# Fitting a minibinder to single-stranded DNA-binding protein 2

The binder covers a patch of strands and adjoining loops on its target, single-stranded DNA-binding protein 2. It has 63 residues and makes contact through a loop and its first helix.

Target sequence: MNETIVCVVGNVATRPVYRELASGASARFRLAVTSRYWDREKSEWKDGHTNFFTVWANRALATNVGASLSVGDPVVVQGRLKVRTEAREGQNWTSADIDALAVGHDLSRGTSAFRRPSAKDGEAGVSPAARPEPNWETEPGSQPSVEHQPQPEPAGVT

Starting binder: GFEMELNYDPEAGLPLEVLRVVFELHMKIRRGELTDREAERFRRELRELMKKYPFTVRIRRAQ

Predicted structure:
């Protein structure tokens, strides 16, 4: 009760650090949220202040974040905000942490390759010969011929 | 364009002071907005931060 729920839009600032804990998977990454404003004199958008958050993900979300996110990716994060103060080396450090409920790529800024979670990951293996759920929108004979069609990997970020 | 090579202990993470600079640099490189003059400014600023914190960074001109 009385949790602070936020929905923030920003960019992944550090590669997720993954850990397997007794309670399940855990991952954390830093998120940069930069305000933007229009500079009328220069007729251009400019960056304002950047807030940095530490985003925590657990269990399946941790695994998926670790497999999906790269530094710089535009993302939306919904979760519970906590502001912590820690004493470190004789001074206090304040951090803004988000316990994530959901994380997704911000599709207003690009595309994302979604992979459906496999029933095999949580259930006994199922034959790949047939899908249990048909594609309602695809006509027979006009479908792409490859279900696991390899796609060229995106060029590495440098 | 430019490339950035960044190394640090992921478990310790990056101090906020460093993260702010490195992230700005990363985004300018990714957007193709980094000039030679700005790259030198980042090199100078990062050199000072590397005296304070355990990380390394290099900025290279790429073809």
């Amino acid at each position: 009760m009385n949790e602070t729920i936020v929905c923030v839009v920003g960019n992944v600032a550090t590669r997720p650090v993954y850990r397997e804990l007794a309670s399940g998977a855990s991952a954390r990454f830093r998120l940069a949220v930069t305000s933007r404003y229009w500079d009328r004199e220069k007729s251009e958008w400019k960056d304002g202040h950047t807030n940095f958050f530490t985003v925590w993900a657990n269990r399946a979300l941790a695994t998926n974040v670790g497999a999906s996110l790269s530094v710089g990716d535009p993302v939306v994060v919904q979760g519970r905000l906590k502001v912590r103060t820690e004493a470190r080396e004789g001074q206090n450090w304040t951090s803004a942490d988000i316990d994530a409920l959901a994380v997704g790529h911000d599709l207003s800024r690009g595309t994302s390759a979604f992979r459906r979670p496999s029933a095999k990951d949580g259930e006994a293996g199922v034959s790949p010969a047939a899908r249990p759920e048909p594609n309602w929108e695809t006509e027979p004979g006009s479908q792409p011929s490859v279900e696991h069609q390899p796609q060229p990997e995106p060029a590495g970020v440098t | 364009g430019f490339e950035m090579e960044l190394n640090y202990d992921p478990e310790a993470g990056l101090p906020l002071e460093v993260l702010r600079v490195v992230f700005e640099l990363h985004m300018k490189i990714r957007r193709g907005e980094l000039t030679d003059r700005e790259a030198e400014r980042f090199r100078r600023e990062l050199r000072e931060l590397m005296k304070k914190y355990p990380f390394t960074v290099r900025i290279r001109r790429a073809q």

All structures and binding outcomes here are predictions, with no affinity measurements behind them. Each round alters the parent, the best design so far, which stays in place unless a variant improves on it. Residues belong to the binder unless marked as the target's.

## The loop and the first helix

Problem 1. What do E11->I in the loop and L19->Q in the first helix do?

Solution. They are expected to hurt badly, and no reliable binding arrangement emerges. In the parent, E11 forms a salt bridge with target R19 and a backbone hydrogen bond to target R28, while L19 rests against target R30 and F52. Losing the charge or making a greasy contact polar could each be responsible.

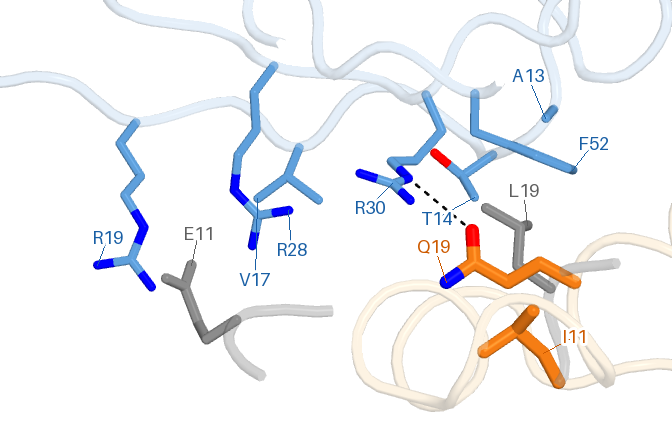
L19->Q and E11->I near target R19, R28, R30 and F52, with old side chains gray, new ones orange and target residues blue. Only one of the repeated predictions is pictured each time, with dashes for its possible hydrogen bonds; a bond that most other predictions lack is treated as absent in the text.

Problem 2. How do the loop changes E11->D and L14->H fare?

Solution. The calculation strongly disfavors them. The shorter D11 keeps the salt bridge to target R19 but loses the backbone bond to target R28, while H14 preserves L14's backbone bond to target R30. Charge alone apparently cannot secure this loop, though either change may be at fault.

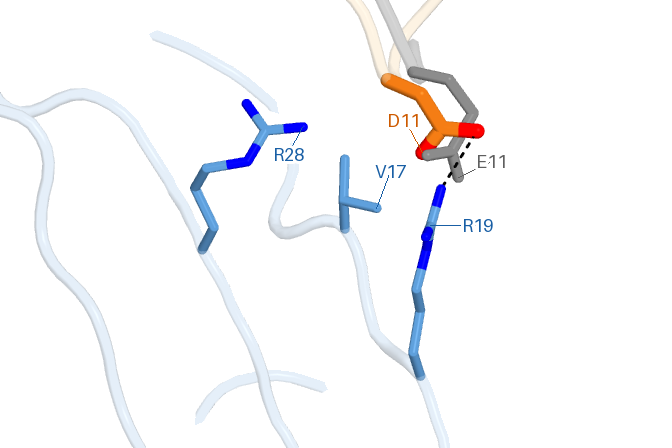
E11->D beside target V17, R19 and R28.

Problem 3. What follows from L19->H and R30->E, both in the first helix?

Solution. A large loss is predicted, with no dependable placement. Histidine puts a polar ring where leucine meets target R30 and F52. Glutamate cannot donate the hydrogen bonds that the binder's arginine offers to the backbone of target V71 and G72.

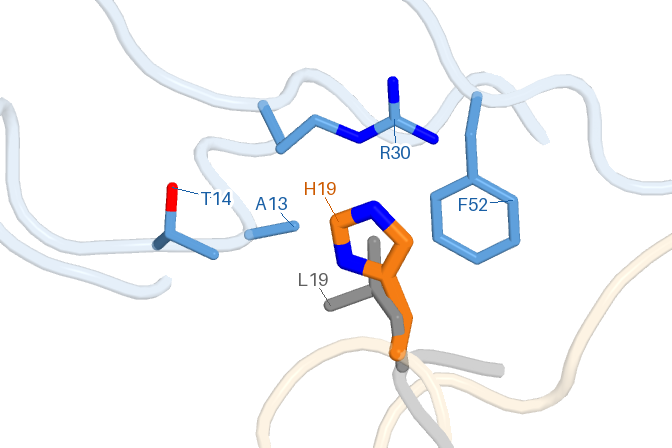
L19->H beside target A13, T14, R30 and F52.

Problem 4. Do F2->M in the first strand and L16->I in the first helix matter?

Solution. The calculation is indifferent, so the parent stays. Neither residue at position 2 touches the target consistently. L16 leans on target F52, whereas I16 only grazes target R30 and F52, suggesting some slack here.

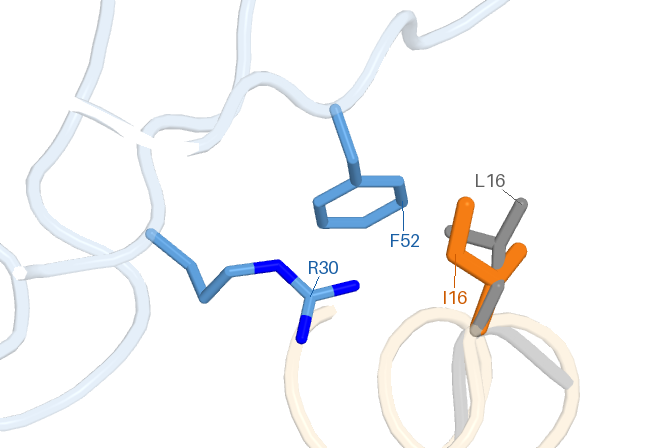
L16->I beside target R30 and F52.

Problem 5. What about P10->A in the loop with R30->L in the first helix?

Solution. The pair is expected to help and enters the parent. A10 keeps proline's backbone bond to target R28. L30 still lies against target G72 but gives up arginine's hydrogen bonds to target V71 and G72, so those appear dispensable. The contacts do not explain the gain.

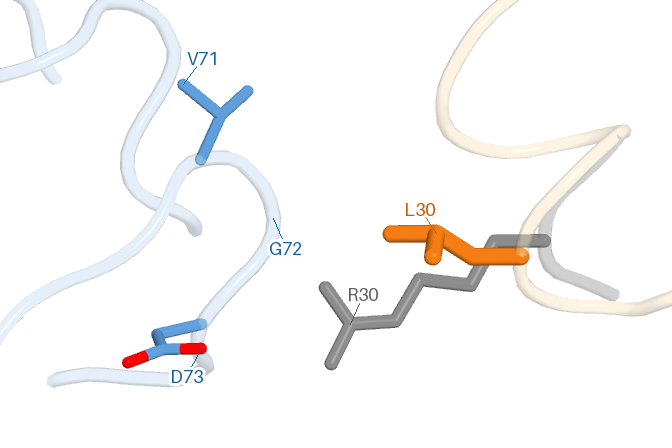
Binder R30->L beside target V71, G72 and D73.

Problem 6. How does the loop take Y8->W and A10->I?

Solution. The calculation disfavors them. W8 skims target T14 and V17, much as Y8 skims target T14 and R15. I10 adds packing on target V17 and keeps its backbone bond to target R28, but E11 loses its own bond to that residue. The added bulk may shift the loop.

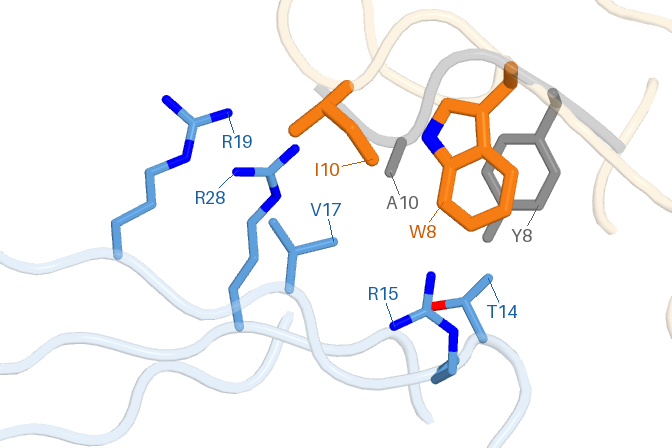
A10->I and Y8->W near target T14, R15, V17 and R28.

## The helix face and its neighboring loop

Problem 7. What happens with L19->F and F23->Y, one helical turn apart?

Solution. They are expected to hurt severely, leaving the binder's position uncertain. In the parent, L19 fits against target A13, R30 and F52, and F23 against target N11, A13, A32 and F52. Enlarging either neighbor could crowd this shared surface.

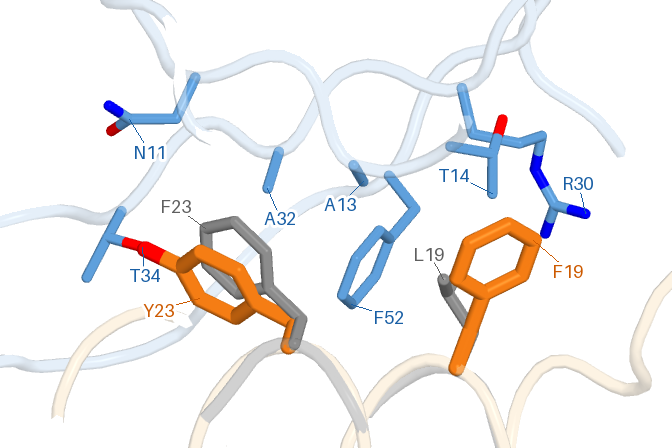
F23->Y and L19->F, overlaid on the parent's pose, near target N11, A13, R30, A32 and F52.

Problem 8. Suppose L19->F comes with E11->Q instead?

Solution. This pair is heavily disfavored by the calculation, again without a convincing complex. Glutamine resembles glutamate in shape but cannot form the salt bridge to target R19. Two large losses now share F19, which suggests, without proving, that its ring fits poorly.

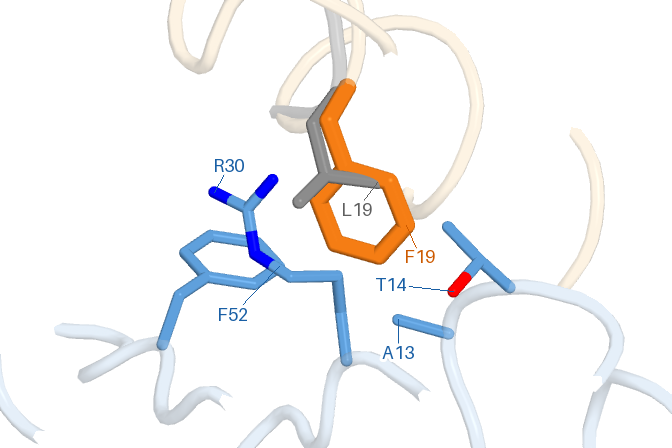
L19->F, overlaid on the parent's pose, beside target A13, T14, R30 and F52.

Problem 9. What do the smaller loop residues of Y8->N and L14->V bring?

Solution. They are expected to hurt. N8 loses tyrosine's light touch on target T14 and R15, while V14 retains the backbone bond to target R30. Smaller side chains may support the loop less well, but the contacts say little.

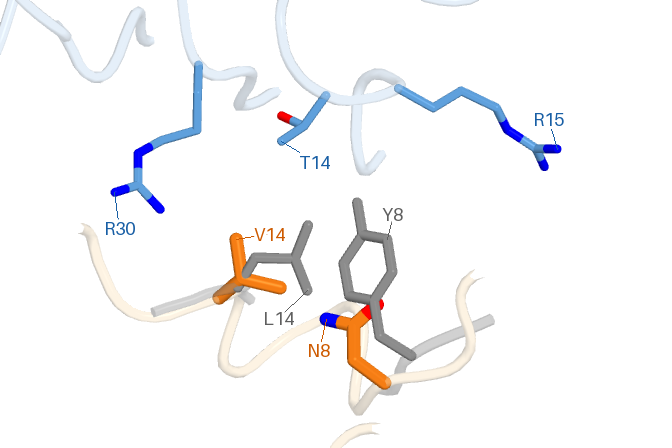
L14->V and Y8->N near target T14, R15 and R30.

Problem 10. How do R20->G and L30->K affect the first helix?

Solution. Predicted binding falls sharply. R20 hydrogen-bonds to the backbone of target T50 and packs against target F52; glycine keeps only a faint touch on the latter and tends to destabilize helices. K30 trades leucine's packing on target G72 for glancing contacts with target V71, G72 and D73.

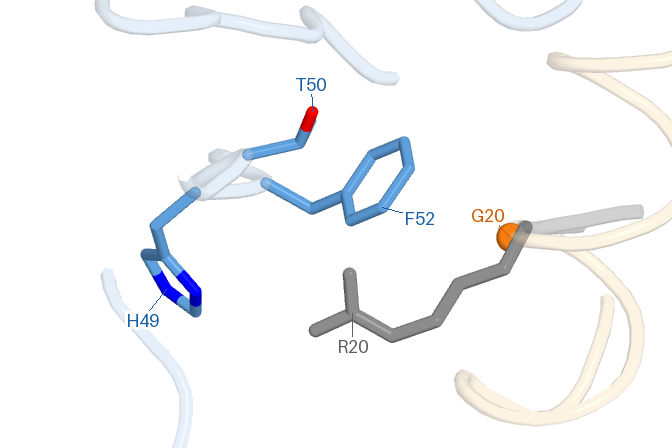
R20->G beside target H49, T50 and F52.

## The loop and both helices

Problem 11. What results from A10->E in the loop and R37->E in the second helix?

Solution. The calculation favors them, and both are carried forward. E10 keeps the backbone bond to target R28 and adds a salt bridge to target R15, plausibly the source of the gain. Position 37 has no lasting target contact before or after, although reversing its charge could also suit this arginine-rich patch.

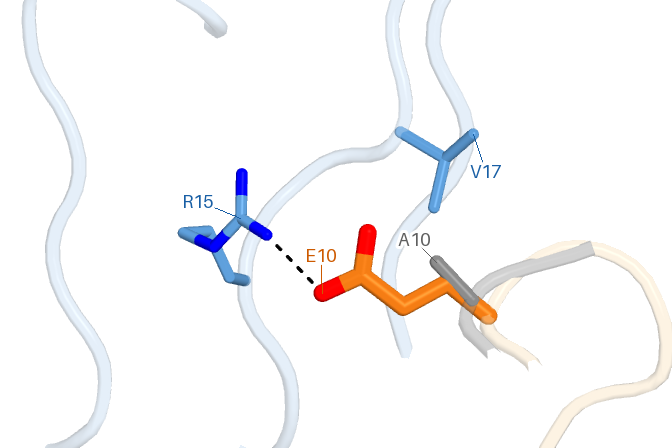
A10->E beside target R15 and V17.

Problem 12. How do E11->N and L19->I compare with this parent?

Solution. They are expected to hurt. N11 loses the salt bridge and backbone bond, merely brushing target V17, R19 and R28. I19 still packs on target R30 and F52 but exchanges target A13 for T14. H26 gains a hydrogen bond to the backbone of target V71, yet L14 loses its bond to target R30, suggesting a loosened loop.

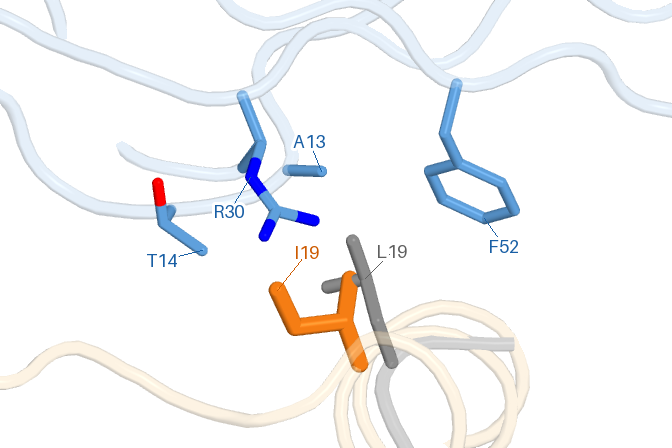
L19->I beside target A13, T14, R30 and F52.

Problem 13. What is the effect of E11->Y with L19->A?

Solution. The calculation strongly disfavors the pair and finds no trustworthy arrangement. Tyrosine lacks the charge that pairs with target R19, and alanine is probably too short to fill leucine's place against target A13, R30 and F52.

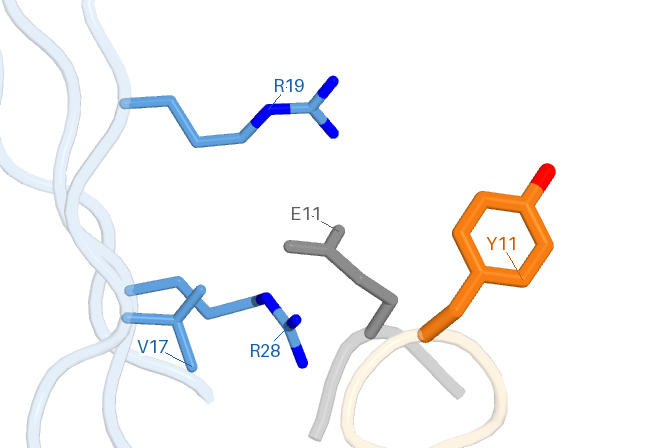
E11->Y, overlaid on the parent's pose, beside target V17, R19 and R28.

## The first helix and first strand

Problem 14. What do L16->R and H26->Y do in the first helix?

Solution. They are expected to hurt greatly. Both keep their packing, R16 on target F52 and Y26 on target V71, and they add hydrogen bonds to the backbone of target T94 and V71, respectively. However, F23 loses contact with target F52. Extra bonds at the edges may come at the cost of central packing.

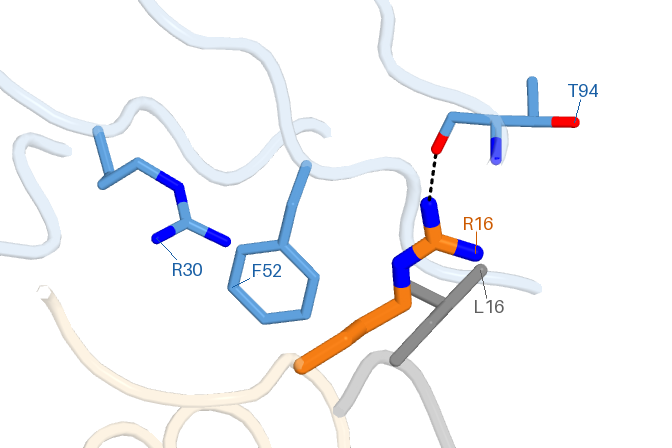
L16->R beside target R30, F52 and T94.

Problem 15. How does the helix respond to L19->G and F23->W?

Solution. A steep loss is predicted, and the binder cannot be placed with confidence. Glycine removes the side chain that meets target A13, R30 and F52. Tryptophan may be too large for phenylalanine's seat by target N11, A13 and A32, but its effect cannot be separated out.

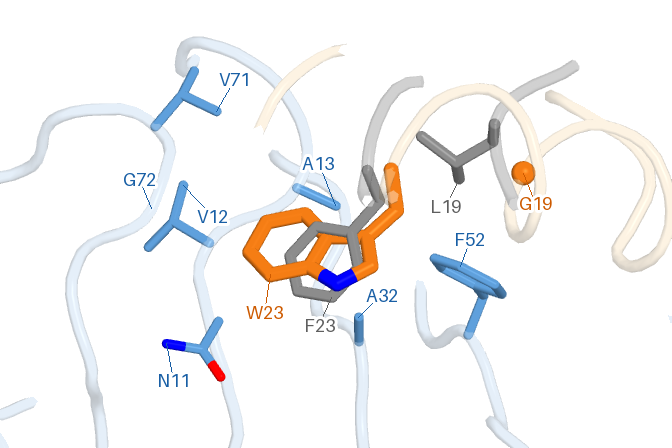
F23->W and L19->G near target N11, A13, A32 and F52.

Problem 16. What comes of F2->W in the first strand with F23->Y?

Solution. These changes are favored by the calculation and retained. Y23 keeps phenylalanine's packing on target N11, A13, A32 and F52, while position 2 still makes no persistent contact. E10 now packs on target V17 and E11 on target R19, suggesting a snugger loop, though neither change can be credited alone. Tyrosine's acceptance here points toward F19 as the trouble in round 7.

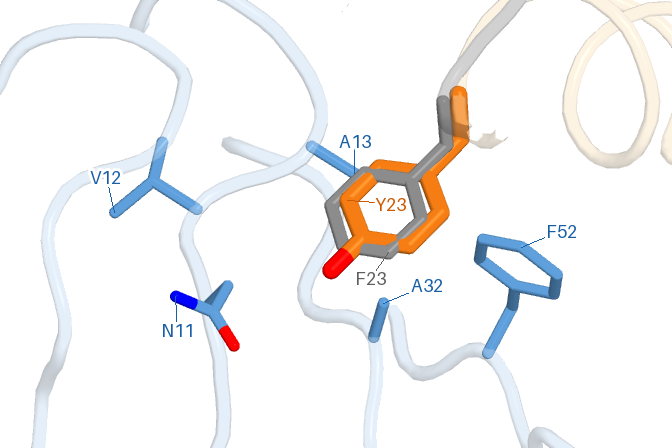
F23->Y beside target N11, V12, A13, A32 and F52.

## What the target wants

The best design comes from round 16 and is predicted to bind far better than the start, with a confidently modelled interface. It carries F2->W, P10->E, F23->Y, R30->L and R37->E.

Its sequence: GWEMELNYDEEAGLPLEVLRVVYELHMKILRGELTDEEAERFRRELRELMKKYPFTVRIRRAQ

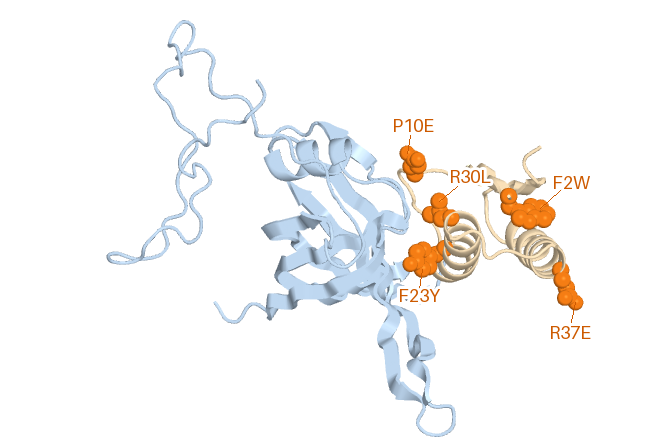
The final complex, with the target pale blue, the binder pale orange and side chains that differ from the start as orange spheres.

The predictions favor an acidic loop, with glutamates at 10 and 11 pairing with target R15 and R19. Backbone bonds from those positions to target R28, and from L14 to target R30, hold the loop alongside.

On the helix, they favor leucine at 19, tyrosine or phenylalanine at 23, and leucine or isoleucine at 16, all gathered around target F52. R20 adds packing there and reaches the backbone of target T50. Farther along, H26 and M27 cover target V71 and G72, while R31 remains near a like charge, target R109.

Every variant that replaces E11 or L19 is disfavored, although each includes a second change. The calculations therefore argue against shortening or neutralizing E11, altering L19's shape or polarity, placing glycine in the contact helix, and gaining peripheral hydrogen bonds at the expense of packing on target F52.